Substitutions on a 64-residue minibinder against bacterial TsaE

The target is the tRNA threonylcarbamoyladenosine biosynthesis protein TsaE from a Rhodobiaceae bacterium, part of the bacterial machinery that makes the t6A modification on tRNA. All the structures here were computed, and every verdict on binding is likewise a model's output; nothing was measured at the bench.

The chemical problem is a mixed surface. One part of the site is a target helical region with acidic residues (E92, E93, E95, E101) set among small or greasy ones (A96, L97, I102). Beside it runs a target strand, V70 to D74, with open backbone hydrogen-bonding positions, and near that lie loops containing P61, P63, N68 and N89. A binder has to satisfy charge, fill greasy patches and pair with a strand, all at once.

Target sequence: MHEITINSPNVQKTEKLGKILSKILKKNDLIALQGELGSGKTTLARSIILSSMGTKKGNMPIPSPTFNLVQLYDCKKIIIGHADLYRINNSEEIEALNLEEIIDNGVLIVEWAEKLSPIKETNILRIQFTNTNNGLDINILDVSGWSDRIIAISKYF

Starting binder sequence: MSKEFEKLIKKLIKKVKKVLGRYKVEIELGANEIIIKYKDDKGEEKTLENVIFMGNSDPSSLLQ

In the starting model, the binder's first helix (F5, L8, K11, L12, K15, V19) lay against the target's helical residues and part of its strand, while binder strand 3 (K46 to I52) paired with the target strand around V70 and L72. Each mutant below was compared with the template, meaning the best design so far. A substitution was carried forward only if it replaced the template.

1. The first mutant was L48F. L48 sits in binder strand 3, where its backbone hydrogen-bonded with the backbone of target V70 and its side chain rested against target E93 and L97. The predicted effect was negative, and the template stayed as it was. F48 reached more of the target (L69, E93, A96 and L97), but the backbone pairing with V70 was gone, and K15 and E49 lost contacts nearby. Perhaps the larger ring cost more in strand pairing than it gained in surface.

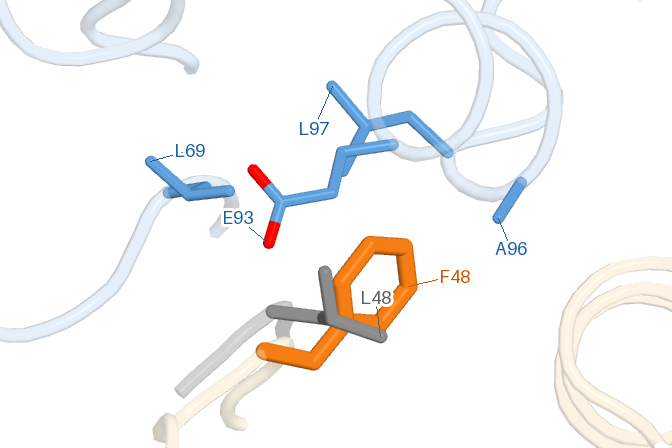
Close-up of L48F, old side chain gray and new one orange, with target residues L69, E93, A96 and L97 in blue. In every panel, a dashed line is a polar contact in that particular model; the text follows the consensus of the predictions, so the two can differ.

2. Next came L20F, in the loop after the first helix. L20 had been in contact with target E92 and A96. This mutant ranked much lower than the template in the predictions, so L20 was kept. F20 still met the same two residues, and K15 gained a salt bridge with E95, but R22 lost its salt bridge with E92. The bulkier ring may have been hard to accommodate beside that charged pair.

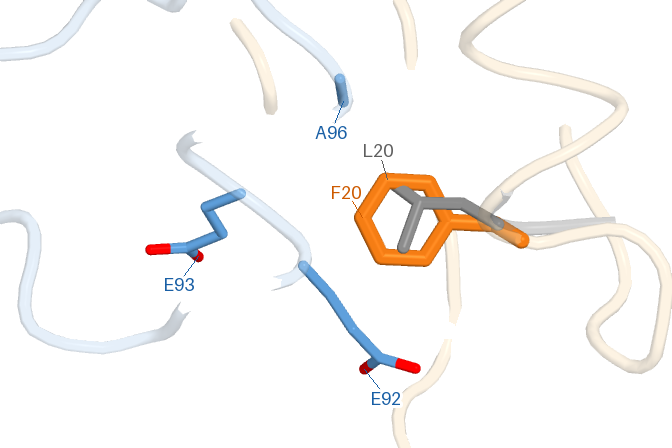
Close-up of L20F, with target residues E92, E93 and A96 drawn around the old and new side chains.

3. V19I added a single carbon near the end of the first helix. V19 had touched target E92, E95 and A96. The mutant ranked lower by prediction, and the template was unchanged. I19 kept all three contacts, while K15 let go of E95 and A96 and E49 let go of L97. The extra bulk may have disturbed its neighbors, though the contacts alone don't prove it.

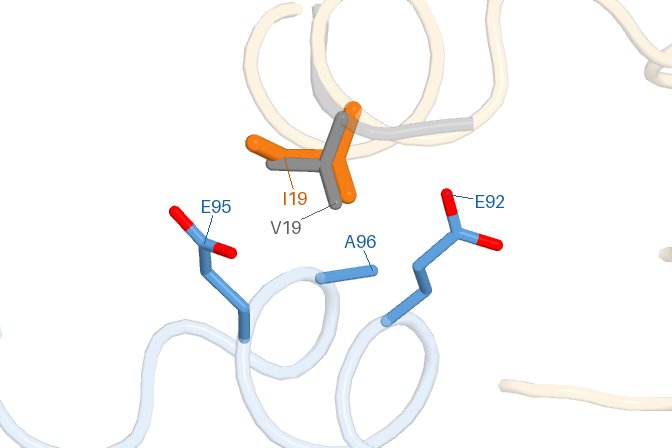
Close-up of V19I, with target residues E92, E95 and A96 drawn.

4. K15P changed a residue in the middle of the first helix. K15 had lain along target E95, A96 and N98, bringing positive charge to an acidic stretch. The predicted effect was strongly negative, and K15 stayed. P15 kept only a marginal contact with N98. Some new contacts appeared elsewhere, including a hydrogen bond from Y23 to E92, but strand 3 lost backbone hydrogen bonds with V70 and L72. Proline is a poor fit inside a helix and carries no charge, and either fact could have contributed.

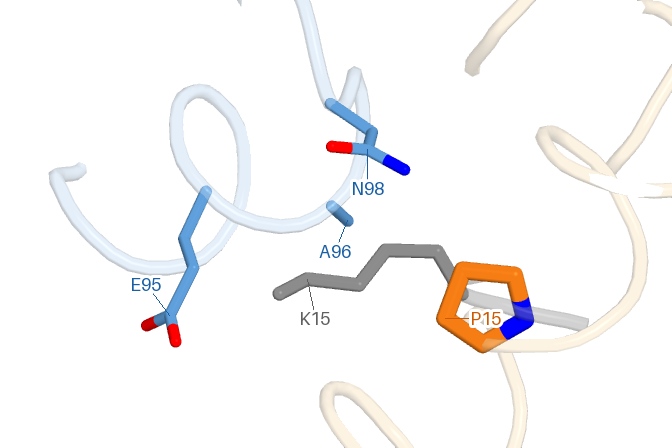
Close-up of K15P, with target residues E95, A96 and N98 drawn.

5. I52Y was made near the end of strand 3. I52 had nestled against target P61, P63 and Y73, with its backbone hydrogen-bonded to that of L72. The predicted effect was neutral, and the template was retained. Y52 kept the L72 pairing and its contacts with P63 and Y73, exchanging P61 for Q71. One set of side-chain contacts seems to have stood in for another.

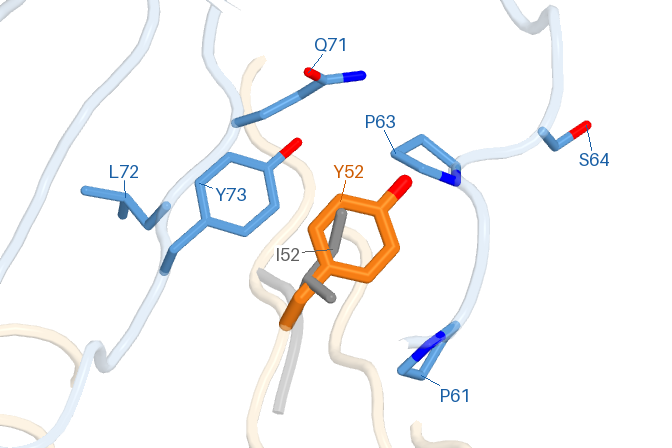
Close-up of I52Y, with target residues P61, P63, S64, Q71, L72 and Y73 drawn.

6. R22M removed a charge from the loop after the first helix. R22 had formed a salt bridge with target E92. The mutant ranked far lower in the predictions, and R22 was kept. M22 only grazed E92, and contacts made by K15, E49 and V51 also disappeared. Methionine is uncharged and can't replace a salt bridge, which is the likeliest reason for the drop.

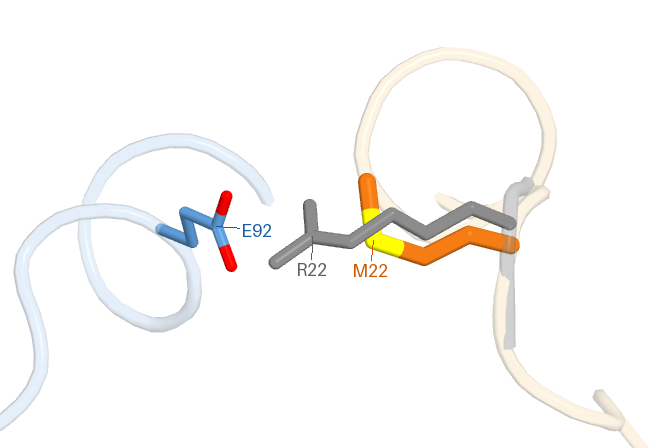
Close-up of R22M, with target residue E92 drawn.

7. L48P returned to the strand position of the first mutant, again starting from L48 with its V70 backbone pairing and its contacts with E93 and L97. The predicted effect was heavily negative, and the template held. The binder settled differently on the target, leaving P48 only slight contact with F67 and L69. Y38 lost both its hydrogen bond and its packing with E93, while V51, I52 and F53 found new partners. Proline is poorly suited to a paired strand, so lost pairing probably mattered here.

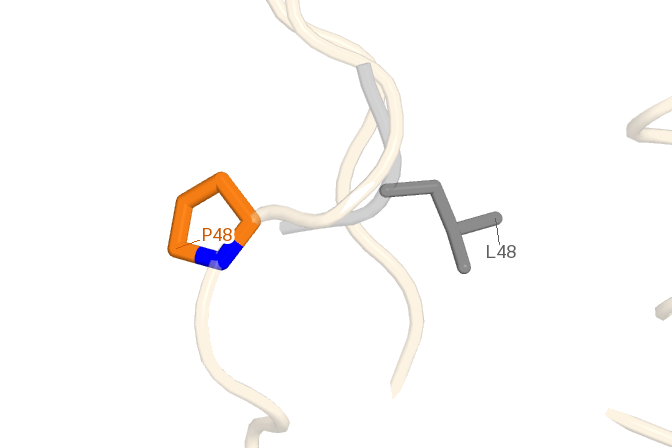
Close-up of L48P, with the old binder laid onto the new pose and no target residue near enough to be drawn.

8. N56K placed a positive charge in the loop beyond strand 3. N56 had no lasting contact with the target. The predicted effect was neutral, so N56 remained. K56 found no lasting partner either. A charge that meets nothing on the target would be expected to matter little.

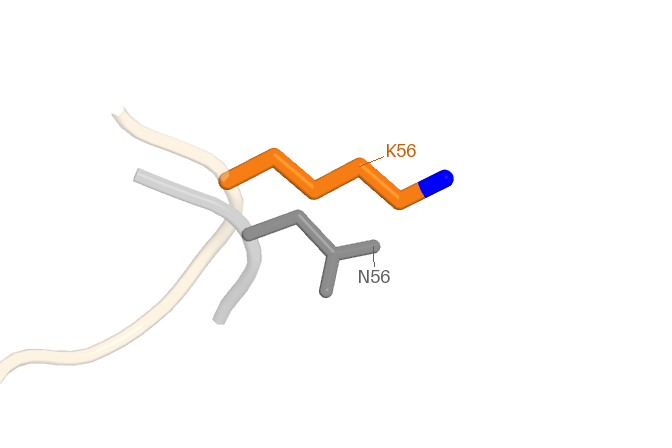
Close-up of N56K, with no target residue near enough to be drawn.

9. E4I swapped an acidic residue for a greasy one near the start of the first helix. E4 had only brushed target I79. The mutant ranked lower by prediction, and E4 stayed. I4 did make firmer contact with I79 and also met N105, but the binder shifted on the target, costing K46 its salt bridge with E93, T47 its contact with N68, and L48 its backbone pairing with V70. Those losses may outweigh the local gain; why the shift occurred isn't clear from the contacts.

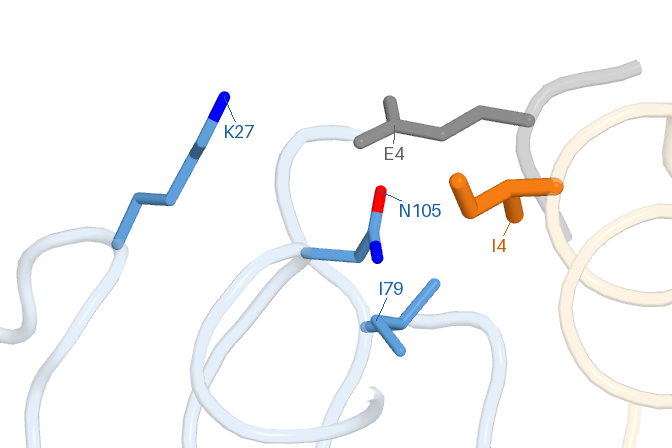
Close-up of E4I, with target residues K27, I79 and N105 drawn.

10. I52S tested a small polar side chain where I52 had touched P61, P63 and Y73 and paired through its backbone with L72. The predicted effect was neutral, and the template did not change. S52 kept the L72 pairing, hydrogen-bonded to Q71 and touched M60 and Y73. N50 also gained contacts with Q71, while M54 lost M53. The new polar contacts may have offset the lost greasy ones.

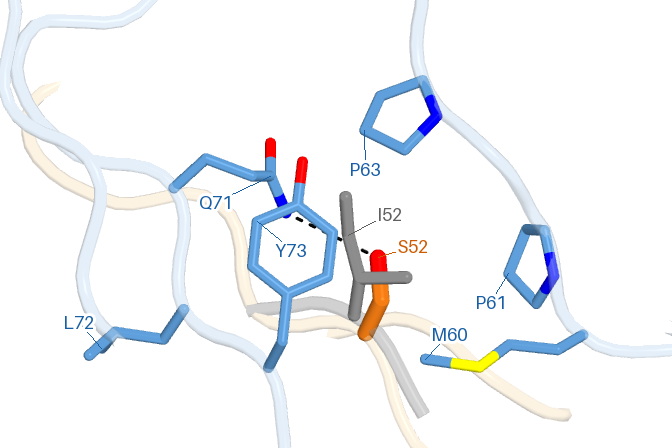
Close-up of I52S, with target residues M60, P61, P63, Q71, L72 and Y73 drawn.

11. E49D shortened an acidic side chain in strand 3. E49 had leaned on target L97. The mutant ranked lower in the predictions, and E49 was kept. D49 made only faint contact with V70 and L97, and K15 and T47 lost contacts as well. Aspartate has the same charge but less reach, which may explain the weaker hold on L97.

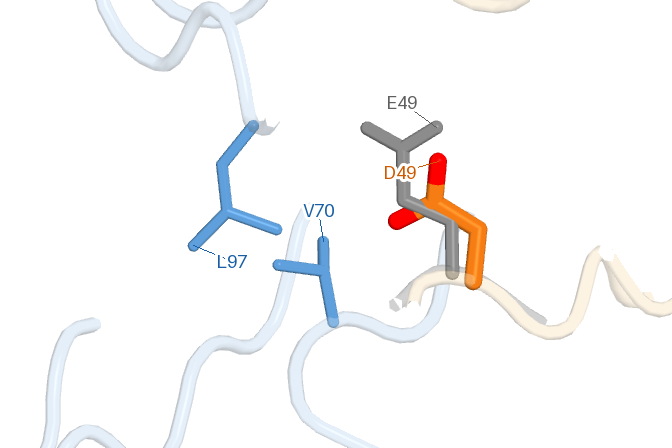
Close-up of E49D, with target residues V70 and L97 drawn.

12. I52V trimmed the same strand residue by one carbon, from the same starting contacts with P61, P63, Y73 and the L72 backbone. The predicted effect was neutral once more, and I52 stayed. V52 preserved the backbone pairing along with P63 and Y73, and touched M60 instead of P61. K15 lost E95. A slightly smaller greasy residue evidently filled much the same role in the model.

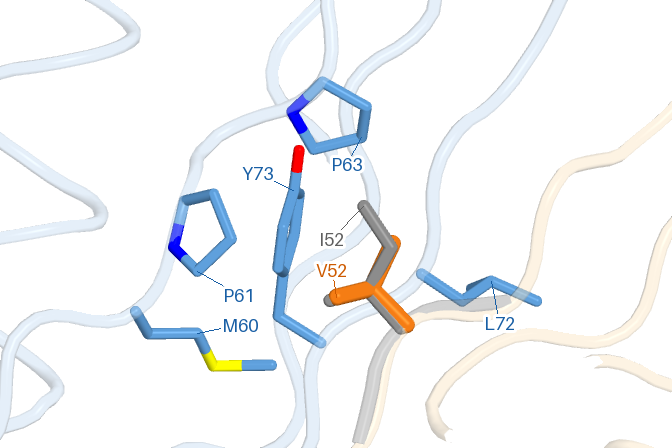
Close-up of I52V, with target residues M60, P61, P63, L72 and Y73 drawn.

13. K46R exchanged one positive residue for another at the start of strand 3. K46 had formed a salt bridge with target E93. The predicted effect was positive, and K46R became the new template. R46 kept that salt bridge and added hydrogen bonds from its side chain to the backbone of R87 and to N89; K15 lost its contact with E95. Arginine can form several hydrogen bonds while staying charged, which probably suited this spot.

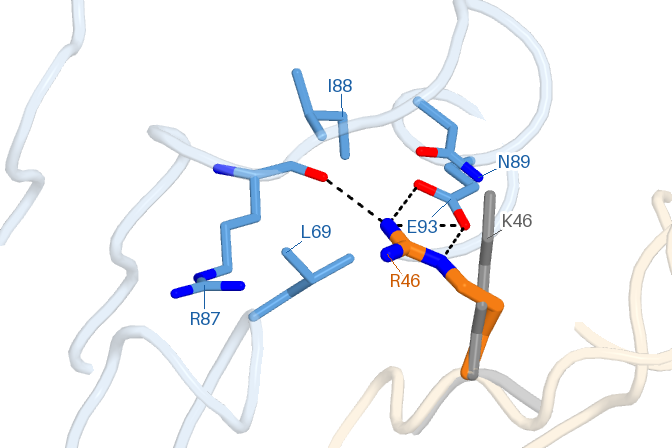
Close-up of K46R, with target residues L69, R87, I88, N89 and E93 drawn.

14. Y38H, built on the R46 template, altered a residue in strand 2. Y38 had both hydrogen-bonded to and packed against target E93. The mutant ranked lower by prediction, and Y38 was retained. H38 kept the hydrogen bond but not the packing, and V16 lost A96. Histidine's smaller ring may simply cover less of E93.

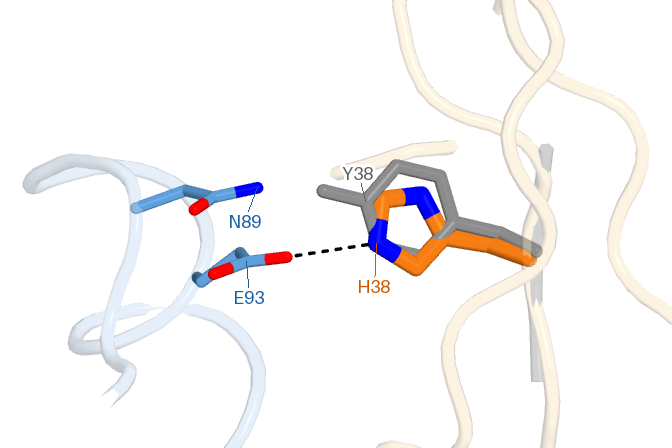
Close-up of Y38H, with target residues N89 and E93 drawn.

15. L20R revisited the loop after the first helix. In this template L20 touched target A96. The predicted effect was strongly negative, and L20 stayed. R20 had only a weak hold on E92 and A96; L12 traded I102 for E101, and K15 and V16 both lost A96. Nearby acid was not enough to make arginine useful here, perhaps because a greasy contact with A96 had been given up.

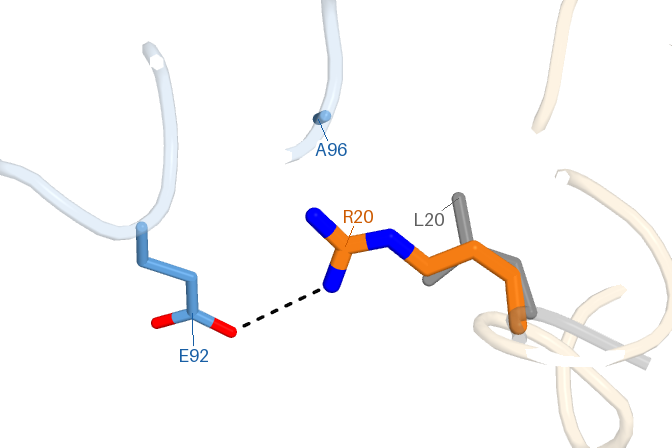
Close-up of L20R, with the old binder laid onto the new pose and target residues E92 and A96 drawn.

16. E49F put an aromatic ring in strand 3 where E49 had rested against target L97. The predicted effect was positive, and the template now carried both K46R and E49F. F49 touched V70, L72 and L97, although K15 and V16 lost A96 and L48 lost a backbone hydrogen bond with L69. A large greasy ring fits a greasy trio better than a charged side chain does, the probable reason for the gain.

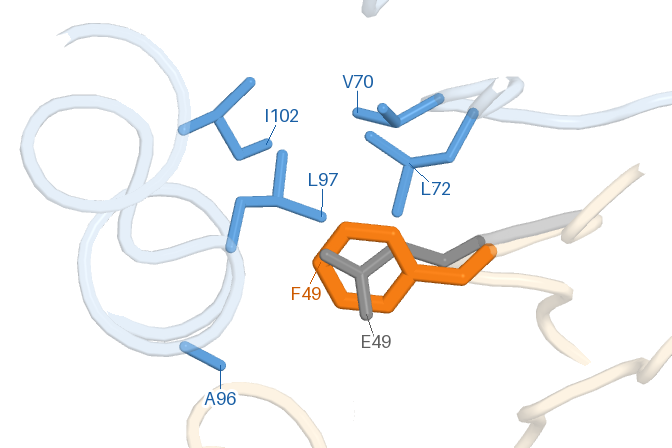
Close-up of E49F, with target residues V70, L72, A96, L97 and I102 drawn.

17. I52Y was tried again on the updated template, where I52 met P63 and Y73 and its backbone paired with L72 and D74. The predicted effect was neutral, as before, and I52 remained. Y52 kept all of these and added Q71, while N50 gained a hydrogen bond to N68. The contacts don't show why these additions brought no benefit.

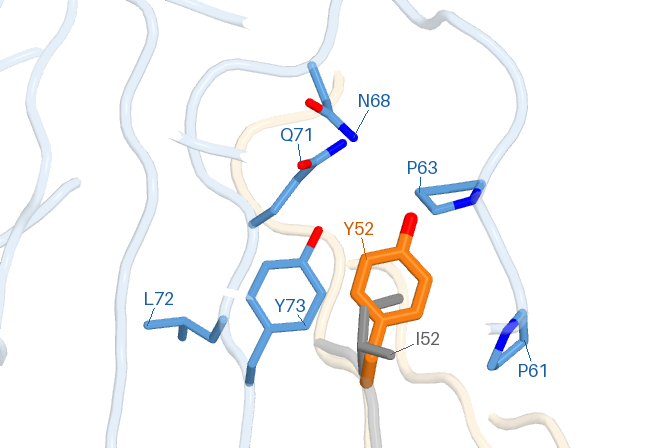
Close-up of I52Y on the later template, with target residues P61, P63, N68, Q71, L72 and Y73 drawn.

18. V51I enlarged a strand 3 residue that had sat against target L72. The predicted effect was neutral, and V51 stayed. I51 held the same contact; L8 gained L72 while F49 lost it. That exchange may account for the lack of any net change.

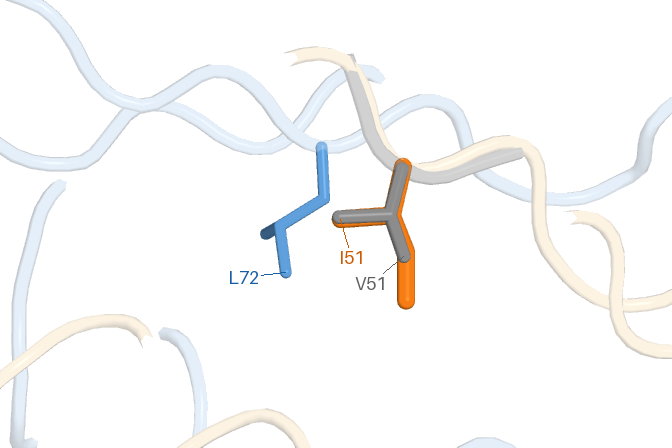
Close-up of V51I, with target residue L72 drawn.

The overall best was therefore the starting binder with two substitutions, K46R and E49F, and it was predicted to bind better than the start.

Final binder sequence: MSKEFEKLIKKLIKKVKKVLGRYKVEIELGANEIIIKYKDDKGEERTLFNVIFMGNSDPSSLLQ

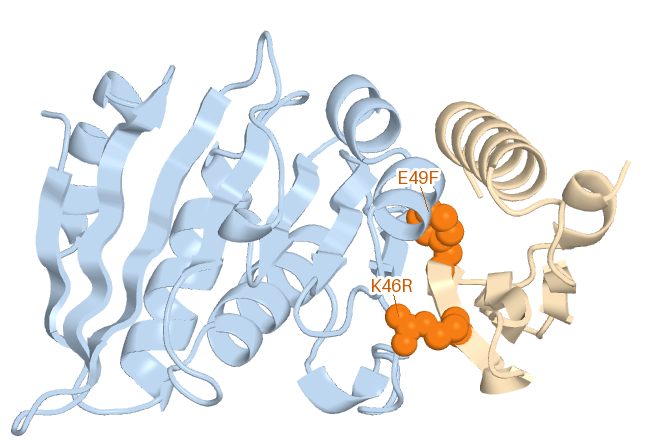
The whole final complex, target pale blue and binder pale orange, with the side chains that differ from the start shown as orange spheres.

What this target wants, as far as the predictions go, is positive charge placed precisely against its acidic residues. Position 46 favored arginine, which reached E93, N89 and the backbone of R87 together. Position 22 needed its arginine for E92, since methionine fared far worse. Charge alone was no recipe: arginine at 20 was strongly disfavored, and lysine at 56 did nothing.

Greasy side chains have to match their surroundings. Position 49 favored phenylalanine over V70, L72 and L97, and shortening the original glutamate to aspartate hurt. Leucine was the best residue tried at 20 and 48, and valine beat isoleucine at 19, so extra bulk is a risk at all three. Y38 did better than histidine against E93.

Strand 3 should keep its backbone pairing with the target strand. Both substitutions at 48 lost the V70 pairing and ranked lower, proline by far the more. Proline at 15, in the helix, was also strongly disfavored. Position 52 was forgiving: tyrosine, serine and valine all kept the L72 pairing and came out level with isoleucine. Position 51 also accepted isoleucine without penalty.

Finally, a new local contact is not a gain in itself. E4I made one and still ranked lower as contacts elsewhere fell away. F5, L8, K11 and L12 also line the modelled interface, but they were never varied, so their importance remains an inference from contacts alone.